# Replacing residues in a nanobody against the SRRM1 PWI domain

The target is the PWI domain of human serine/arginine repetitive matrix protein 1 (SRRM1).

Target sequence: QLKFAECLEKKVDMSKVNLEVIKPWITKRVTEILGFEDDVVIEFIFNQLEVKNPDSKMMQINLTGFLNGKNAREFMGELWPLLLSAQENIAGIPSAFLEL

Starting nanobody, numbered sequentially rather than by an antibody scheme: EVQLVESGGGLVQPGGSLRLSCAASGFTFDDYVMSWVRQAPGKGLEWIGRIYLNGITRYNPSLESLVTISRDNSKNTLYLQMNSLRAEDTATYYCARFNFPSSGGSDSYDYWGQGTTVTVSS

Here is the predicted structure of the unmutated complex.
């Protein structure tokens, strides 16, 4: 299924995002989806985000081949809002993480 | 009804090669990660590797040089190619379907075949 959440239309400038703060969440969430820690999938995601303007729709398309369509869509729908909120502050940290 | 049927086992000489097949039915094969697992006589289960929906594979590092997993989605079939076989590769070989946990976690593999036996012997 090639459905994209509306948030994926918005661009993220990764130079404004502290990716190192988000990587533990990515690892945990992917592990929850798969049921085990899988460095192949986790490193794929990290590499996709280690550019200035990641292609959100292409990321979801590629993740479908690892996670299936439903899981890939769900993961991107959770990840992208974190990135969008992170670029809105000087620390580069998602707003959901600041409460912690 | 989900079914997985392994075939291709038998007697093979040391140094030989063998290709096992797993015929899948009762589900959309293309949508699942699939794995091979083996059990030597008197031993526990040993994971061989898995193949993702897109054909990318991940192997048990101890077996990586000896095995290749592939799939043919048009035939609903999973394959295991084994080369340079040794006596310690004698085992029952199973294919298994990966079940993505949605929440709460459960067993990673929800359906298993009956297995096919490979004996490596002179």
């Amino acid at each position: 299924q090639l459905k994209f959440a509306e948030c994926l239309e918005k661009k993220v400038d990764m130079s404004k995002v502290n990716l190192e703060v988000i990587k533990p969440w990515i690892t945990k969430r992917v592990t929850e989806i798969l049921g085990f820690e899988d460095d192949v999938v986790i490193e794929f995601i990290f590499n996709q985000l280690e550019v200035k303007n990641p292609d959100s729709k292409m990321m979801q398309i590629n993740l479908t081949g690892f996670l299936n369509g439903k899981n890939a869509r769900e993961f991107m729908g959770e990840l992208w809002p974190l990135l969008l909120s992170a670029q809105e502050n000087i620390a580069g940290i998602p707003s959901a993480f600041l409460e912690l | 009804e989900v079914q997985l049927v392994e075939s291709g086992g038998g007697l093979v000489q040391p140094g030989g090669s063998l290709r096992l097949s797993c015929a899948a039915s009762g589900f959309t094969f293309d949508d699942y990660v699939m794995s091979w697992v083996r059990q030597a006589p008197g031993k526990g289960l040993e994971w061989i590797g898995r193949i993702y929906l897109n054909g990318i594979t991940r192997y048990n590092p101890s077996l990586e040089s000896l095995v290749t997993i592939s799939r043919d989605n048009s035939k609903n079939t999973l394959y295991l190619q084994m080369n340079s076989l040794r006596a310690e590769d004698t085992a029952t070989y199973y294919c298994a379907r990966f079940n993505f946990p949605s929440s709460g976690g459960s067993d990673s593999y929800d359906y298993w075949g009956q297995g096919t036996t490979v004996t490596v012997s002179s």

Every structure and every verdict on binding here comes from computation, not experiment.

## Round 1: Gly104Leu

Does Gly104Leu in the binder's CDR3 loop help, hurt, or make no difference?

Result: It makes essentially no difference to predicted binding.

Glycine has no lasting contact here, while leucine reaches target Thr31 and Gly35. Binder Arg58 gains a salt bridge to target Asp38, and target Ile33 trades binder Pro101 for Phe100. These shifts bring no clear advantage, so the starting design remains the baseline.

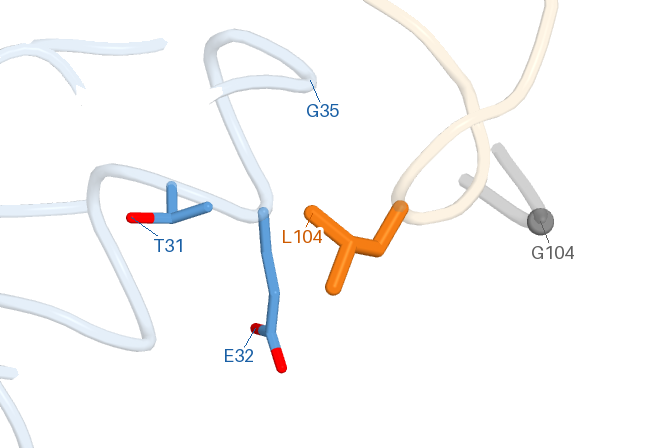
Gly104Leu near target Thr31, Glu32 and Gly35, with the old binder overlaid on the new pose, the old residue gray, the new one orange and target residues blue. Each close-up shows one of several predicted models, with close polar atoms joined by dashes; the text counts only contacts that most of the models share.

## Round 2: Pro101Ala

If we introduce Pro101Ala in CDR3, does binding go down?

Result: Yes, predicted binding drops.

Proline rests against target Ile33, Leu34 and Gly35. With alanine, the binder cannot be placed reliably. The proline ring may both supply contact surface and hold the loop in shape, and it stays.

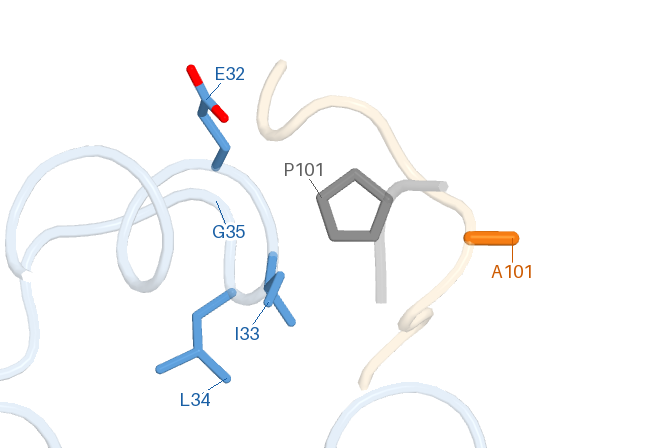
Pro101Ala beside target Glu32, Ile33, Leu34 and Gly35.

## Round 3: Phe100Leu

What is the effect of Phe100Leu in CDR3?

Result: Negative, by prediction.

Phenylalanine lies against target Leu34 and Leu67, whereas the leucine variant yields no trustworthy pose. Hydrophobicity alone seems insufficient, perhaps because spanning this patch takes a broad ring. The baseline keeps Phe100.

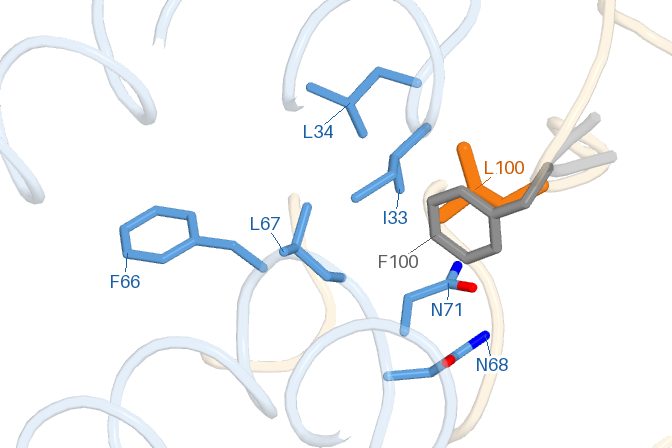
Phe100Leu with target Ile33, Leu34, Phe66, Leu67, Asn68 and Asn71.

## Round 4: Val33Ile and Gly104Leu

Does pairing Val33Ile in CDR1 with Gly104Leu in CDR3 tend to improve or spoil binding?

Result: It tends to improve modelled binding.

Binder Val33 only grazes target Phe66, and the larger isoleucine brushes target Leu34 as well. Binder Leu104 meets target Thr31 and Glu32, where glycine has no stable partner.

Since Gly104Leu alone is neutral, the extra bulk at binder position 33 probably matters, by itself or together with the leucine. Both replacements enter the baseline.

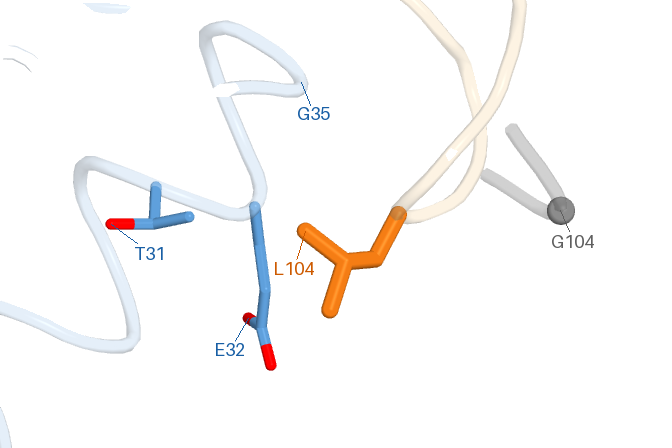
Gly104Leu near target Thr31, Glu32 and Gly35, with the old binder superimposed on the new pose.

## Round 5: Leu53Arg

What does Leu53Arg in CDR2 do to binding?

Result: It impairs predicted binding.

Both residues touch target Gly65 and share a backbone hydrogen bond with it. Arginine adds a hydrogen bond to the backbone of target Thr64 but gives up leucine's contact with target Asn68. Elsewhere, binder Tyr52 reaches target Val41, and binder Arg58 pairs with target Asp38.

New polar bonds must repay the cost of shedding water, and these may not also cover the lost packing. Leucine stays.

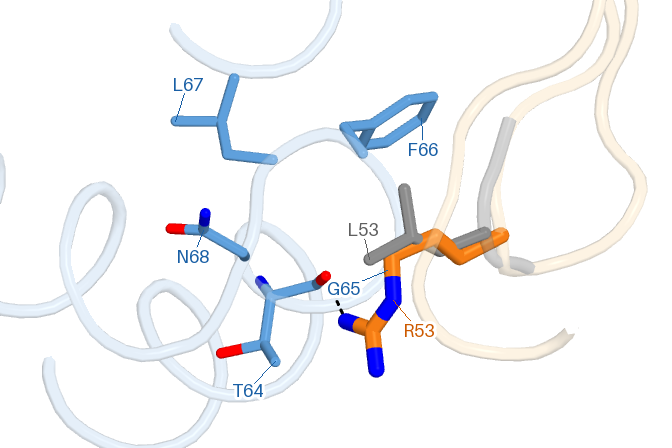
Leu53Arg alongside the target stretch from Thr64 to Asn68.

## Round 6: Phe98Tyr

Up, down, or flat: where does Phe98Tyr in CDR3 take binding?

Result: Flat, as computed.

Tyrosine preserves the ring's contacts with target Leu34 and Phe36 and adds a hydrogen bond to that leucine's backbone. Binder Tyr52 also picks up target Val41. The new bond may merely replace one to water, and the baseline is unchanged.

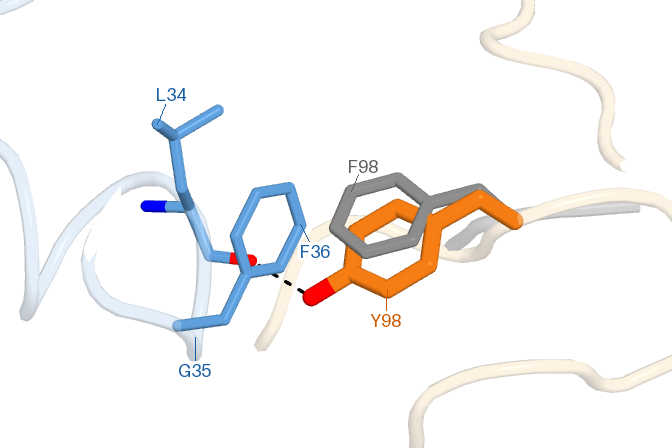
Phe98Tyr with target Leu34, Gly35 and Phe36.

## Round 7: Pro101Asn

How does Pro101Asn in CDR3 rate: helpful, harmful, or neutral?

Result: Harmful to predicted binding.

Proline sits against target Leu34 and Gly35, while asparagine finds no consistent partner. Binder Tyr52 gains target Val41, apparently too little to compensate. As with alanine, losing the rigid ring is a plausible cause, and proline is retained.

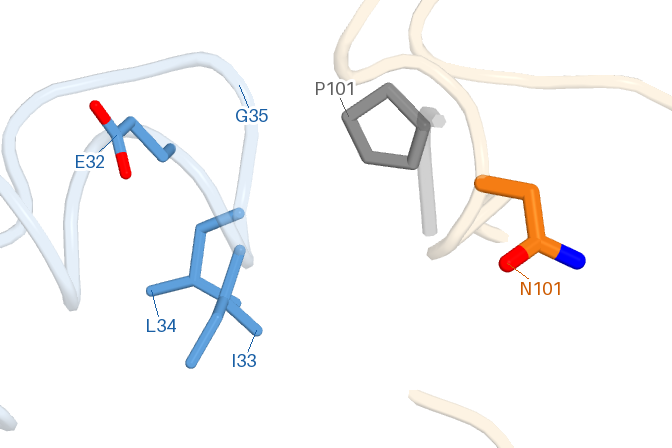
Pro101Asn beside target Glu32, Ile33, Leu34 and Gly35.

## Round 8: Arg50Val and Tyr52Met

If we put both Arg50Val and Tyr52Met into CDR2, does binding fall?

Result: Yes, predicted binding falls sharply.

In the baseline, Arg50 forms a salt bridge with target Asp38 and leans on target Phe36. Binder Tyr52 hydrogen-bonds to the same aspartate and touches target Phe66.

The variant has no dependable pose and is set aside. Stripping the aspartate of its polar partners is a likely cause, though the blame cannot be divided between the replacements.

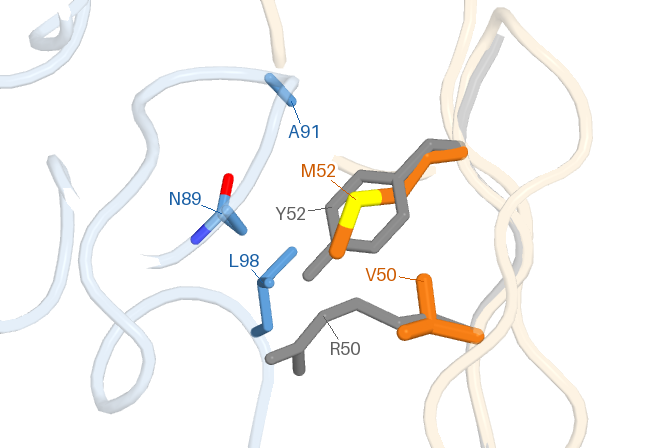
Arg50Val and Tyr52Met with target Asn89, Ala91 and Leu98, the old binder overlaid on the new pose.

## Round 9: Leu104Phe

What is the effect of Leu104Phe in CDR3?

Result: Neutral, by prediction.

Leucine's contacts with target Thr31 and Glu32 disappear, and phenylalanine settles on nothing in their place, while binder Tyr52 gains target Val41. This suggests that contacts from position 104 contribute little. The baseline keeps leucine.

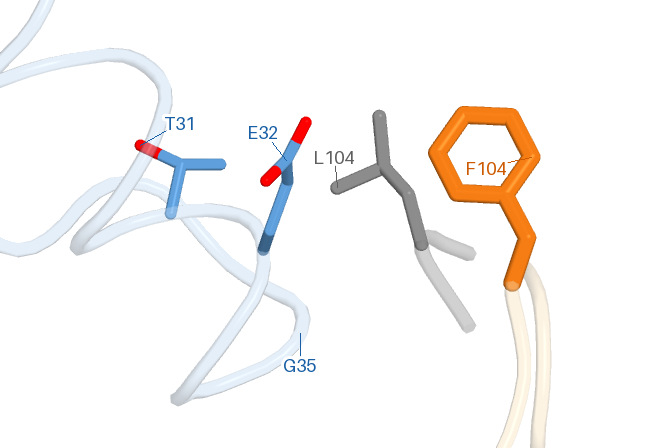
Leu104Phe near target Thr31, Glu32 and Gly35.

## Round 10: Arg58Lys

Would Arg58Lys in CDR2 tend to improve binding or spoil it?

Result: It is predicted to improve it.

Lysine preserves arginine's salt bridge to target Asp39 and also nestles against target Val40. Its slimmer tip may let the chain fit beside the valine while still delivering the charge. Lys58 joins the baseline.

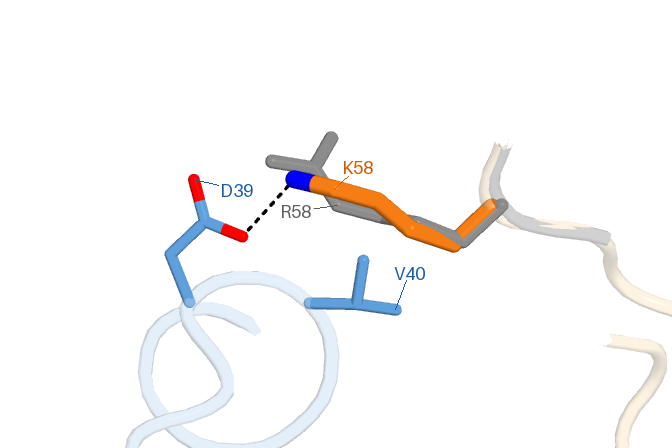
Arg58Lys with target Asp39 and Val40.

## Round 11: Ile33Met

What does Ile33Met in the binder's CDR1 do to binding?

Result: It enhances modelled binding.

Isoleucine only skims target Leu34 and Phe66, whereas methionine makes solid contact with target Phe36. A longer, flexible chain can apparently reach a ring that branched valine and isoleucine miss. Met33 is carried forward.

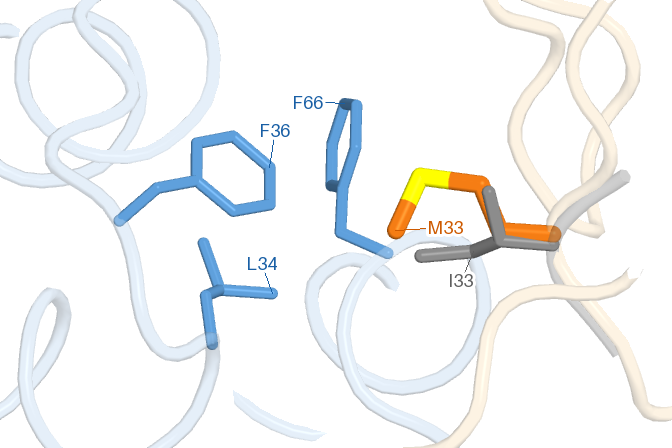
Binder Ile33Met among target Leu34, Phe36 and Phe66.

## Round 12: Arg50Lys

Is binding up, down, or flat with Arg50Lys in CDR2?

Result: Down, by a large predicted margin.

Lysine keeps the salt bridge to target Asp38 but loses target Phe36. Binder Lys58 and Phe100 also let go of target Val40 and Ile33, respectively. New contacts from binder Leu104, Ser106 and Asp107 to target Glu32, Gly35 and Phe36 do not make up the difference.

Charge alone seems inadequate. Arginine's flat guanidinium group can engage a carboxylate and an aromatic ring at once, which may be its value here. Arg50 stays.

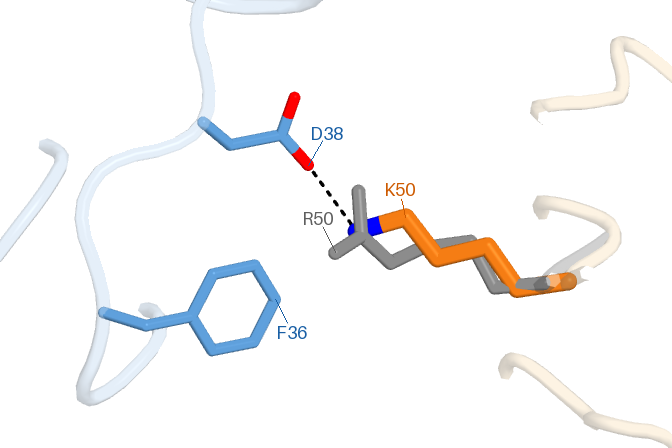
Arg50Lys with target Phe36 and Asp38.

## Round 13: Lys58Tyr and Pro101Gln

Do Lys58Tyr in CDR2 and Pro101Gln in CDR3 together help, hurt, or do neither?

Result: They hurt predicted binding.

Tyrosine still touches target Val40 but forfeits the salt bridge to Asp39. Glutamine exchanges proline's hold on target Leu34 and Gly35 for glancing contact with Glu32 and Ile33. Binder Phe100 loses target Ile33 and Asn68, although binder Leu104 gains target Glu32. Either replacement could be responsible, and neither is kept.

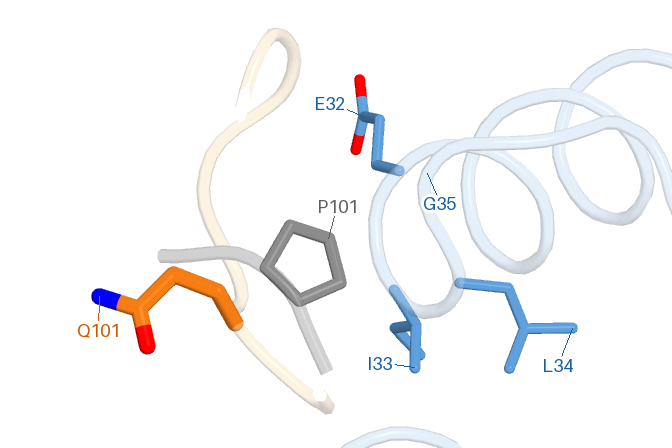
Pro101Gln beside target Glu32, Ile33, Leu34 and Gly35.

## Round 14: Tyr52Phe

So if we introduce Tyr52Phe in CDR2, does binding go down?

Result: Yes, computed binding drops.

Removing the hydroxyl removes the hydrogen bond to target Asp38. The ring stays against target Phe66 but shifts from Asp38 and Val40 to Val41. Binder Lys58 also loses target Val40, and binder Phe98 loses target Leu34. The hydroxyl probably helps position the ring and its surroundings, and tyrosine remains.

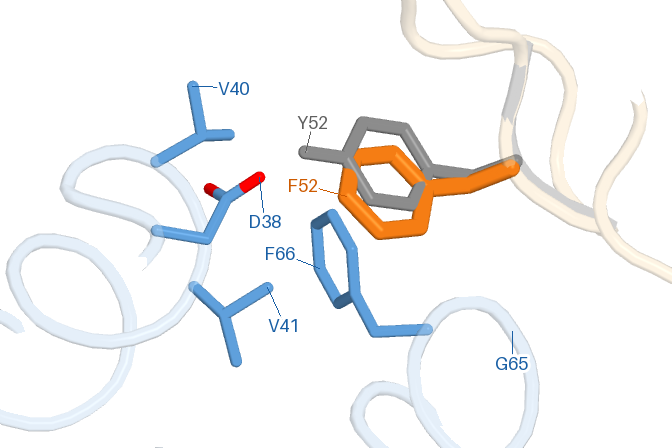
Tyr52Phe with target Asp38, Val40, Val41, Gly65 and Phe66.

## Round 15: Arg50Val and Phe100Thr

Briefly, what is the effect of Arg50Val in CDR2 combined with Phe100Thr in CDR3?

Result: Strongly negative, by prediction.

The baseline's Arg50 engages target Phe36 and Asp38, and its Phe100 spans target Ile33, Leu34, Leu67 and Asn68. With both shortened, no convincing pose emerges. Each position is sensitive on its own, so both may contribute. The baseline stands.

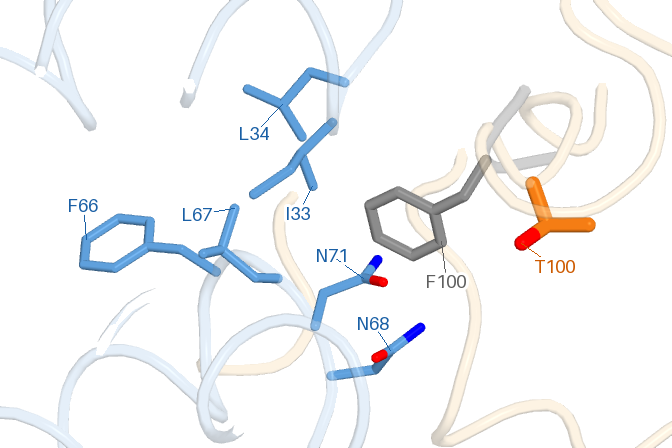
Phe100Thr with target Ile33, Leu34, Phe66, Leu67, Asn68 and Asn71.

## Round 16: Phe98Lys and Pro101Gly

Do Phe98Lys and Pro101Gly, both in CDR3, tend to improve or spoil binding?

Result: They tend to spoil predicted binding.

Lysine keeps target Phe36 but swaps packing against target Leu34 for a hydrogen bond to its backbone. Glycine gives up proline's contacts, and it and binder Ser102 form backbone hydrogen bonds with target Ile33 and Glu32, respectively. Binder Phe100 loses target Ile33 and Asn68.

A looser loop with less nonpolar contact may outweigh the new bonds, but the two effects cannot be separated. Neither replacement is kept.

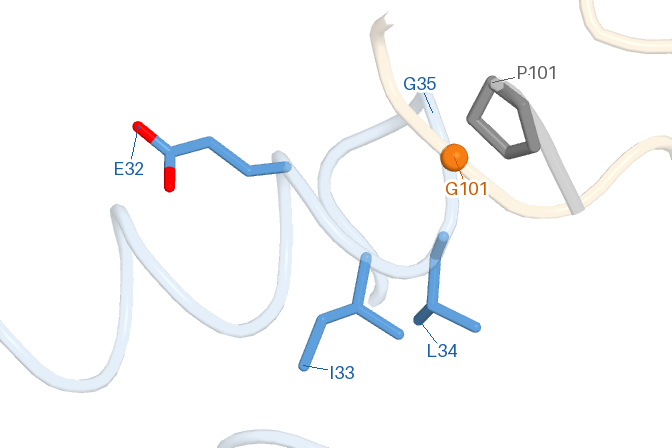
Pro101Gly beside target Glu32, Ile33, Leu34 and Gly35.

## Round 17: Phe98Ile

What does Phe98Ile in CDR3 do to binding?

Result: It leaves predicted binding about the same.

Isoleucine retains target Phe36 but loses Leu34. Other residues may compensate: binder Met33 now touches that leucine, while binder Ser108 hydrogen-bonds to its backbone and meets target Phe36. The baseline keeps Phe98.

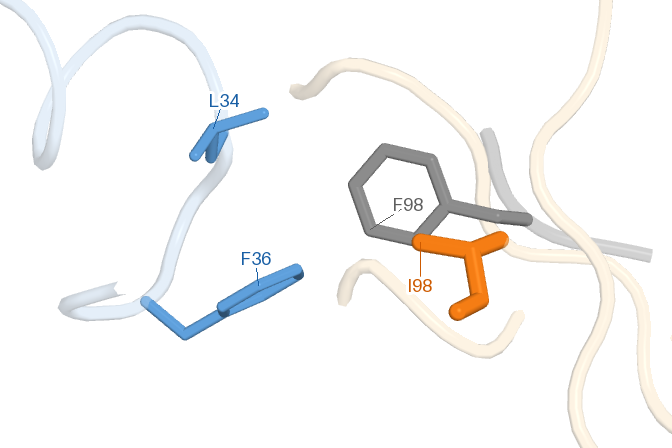
Phe98Ile with target Leu34 and Phe36.

## The final design: Val33Met, Arg58Lys and Gly104Leu

The best design is the baseline from round 11. Its predicted binding is far better than the starting nanobody's, with moderate confidence in the modelled interface.

Final sequence: EVQLVESGGGLVQPGGSLRLSCAASGFTFDDYMMSWVRQAPGKGLEWIGRIYLNGITKYNPSLESLVTISRDNSKNTLYLQMNSLRAEDTATYYCARFNFPSSLGSDSYDYWGQGTTVTVSS

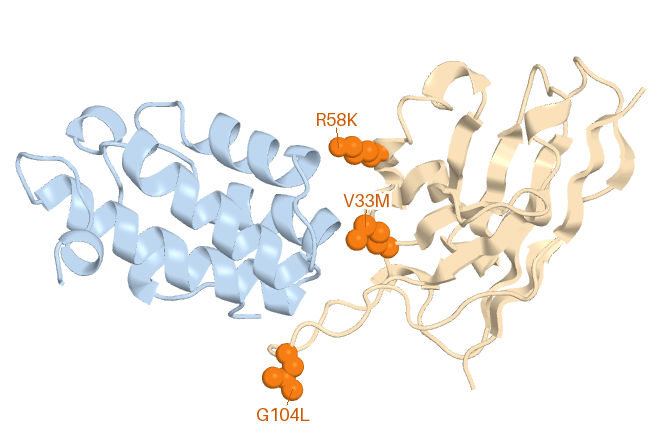
The whole final complex, with the target pale blue, the binder pale orange and the side chains that differ from the start as orange spheres.

## What this target wants from a binder

The predictions favor specific partners for the target's acidic pair. Target Asp38 is best served by binder Arg50, which also contacts target Phe36, and by binder Tyr52 with its hydroxyl. Target Asp39 and Val40 suit lysine at binder position 58. Arginine and lysine are therefore not interchangeable, since the same swap raises predicted binding at 58 and sharply lowers it at 50.

For the nonpolar surface around target Leu34, Phe36 and Leu67, they favor a binder with flexible Met33, aromatic Phe100 and rigid Pro101. Binder Leu53 fares better than arginine beside target Gly65 and Asn68. Binder Asn54 and Ile56 contact target Gly65 and Phe66, but their preferences are untested. Binder position 98 tolerates phenylalanine, tyrosine or isoleucine, and 104 also appears permissive.

The predictions argue against replacing the binder's Arg50 or Pro101, shrinking its Phe100, removing the hydroxyl of its Tyr52, or giving up existing packing for extra hydrogen bonds.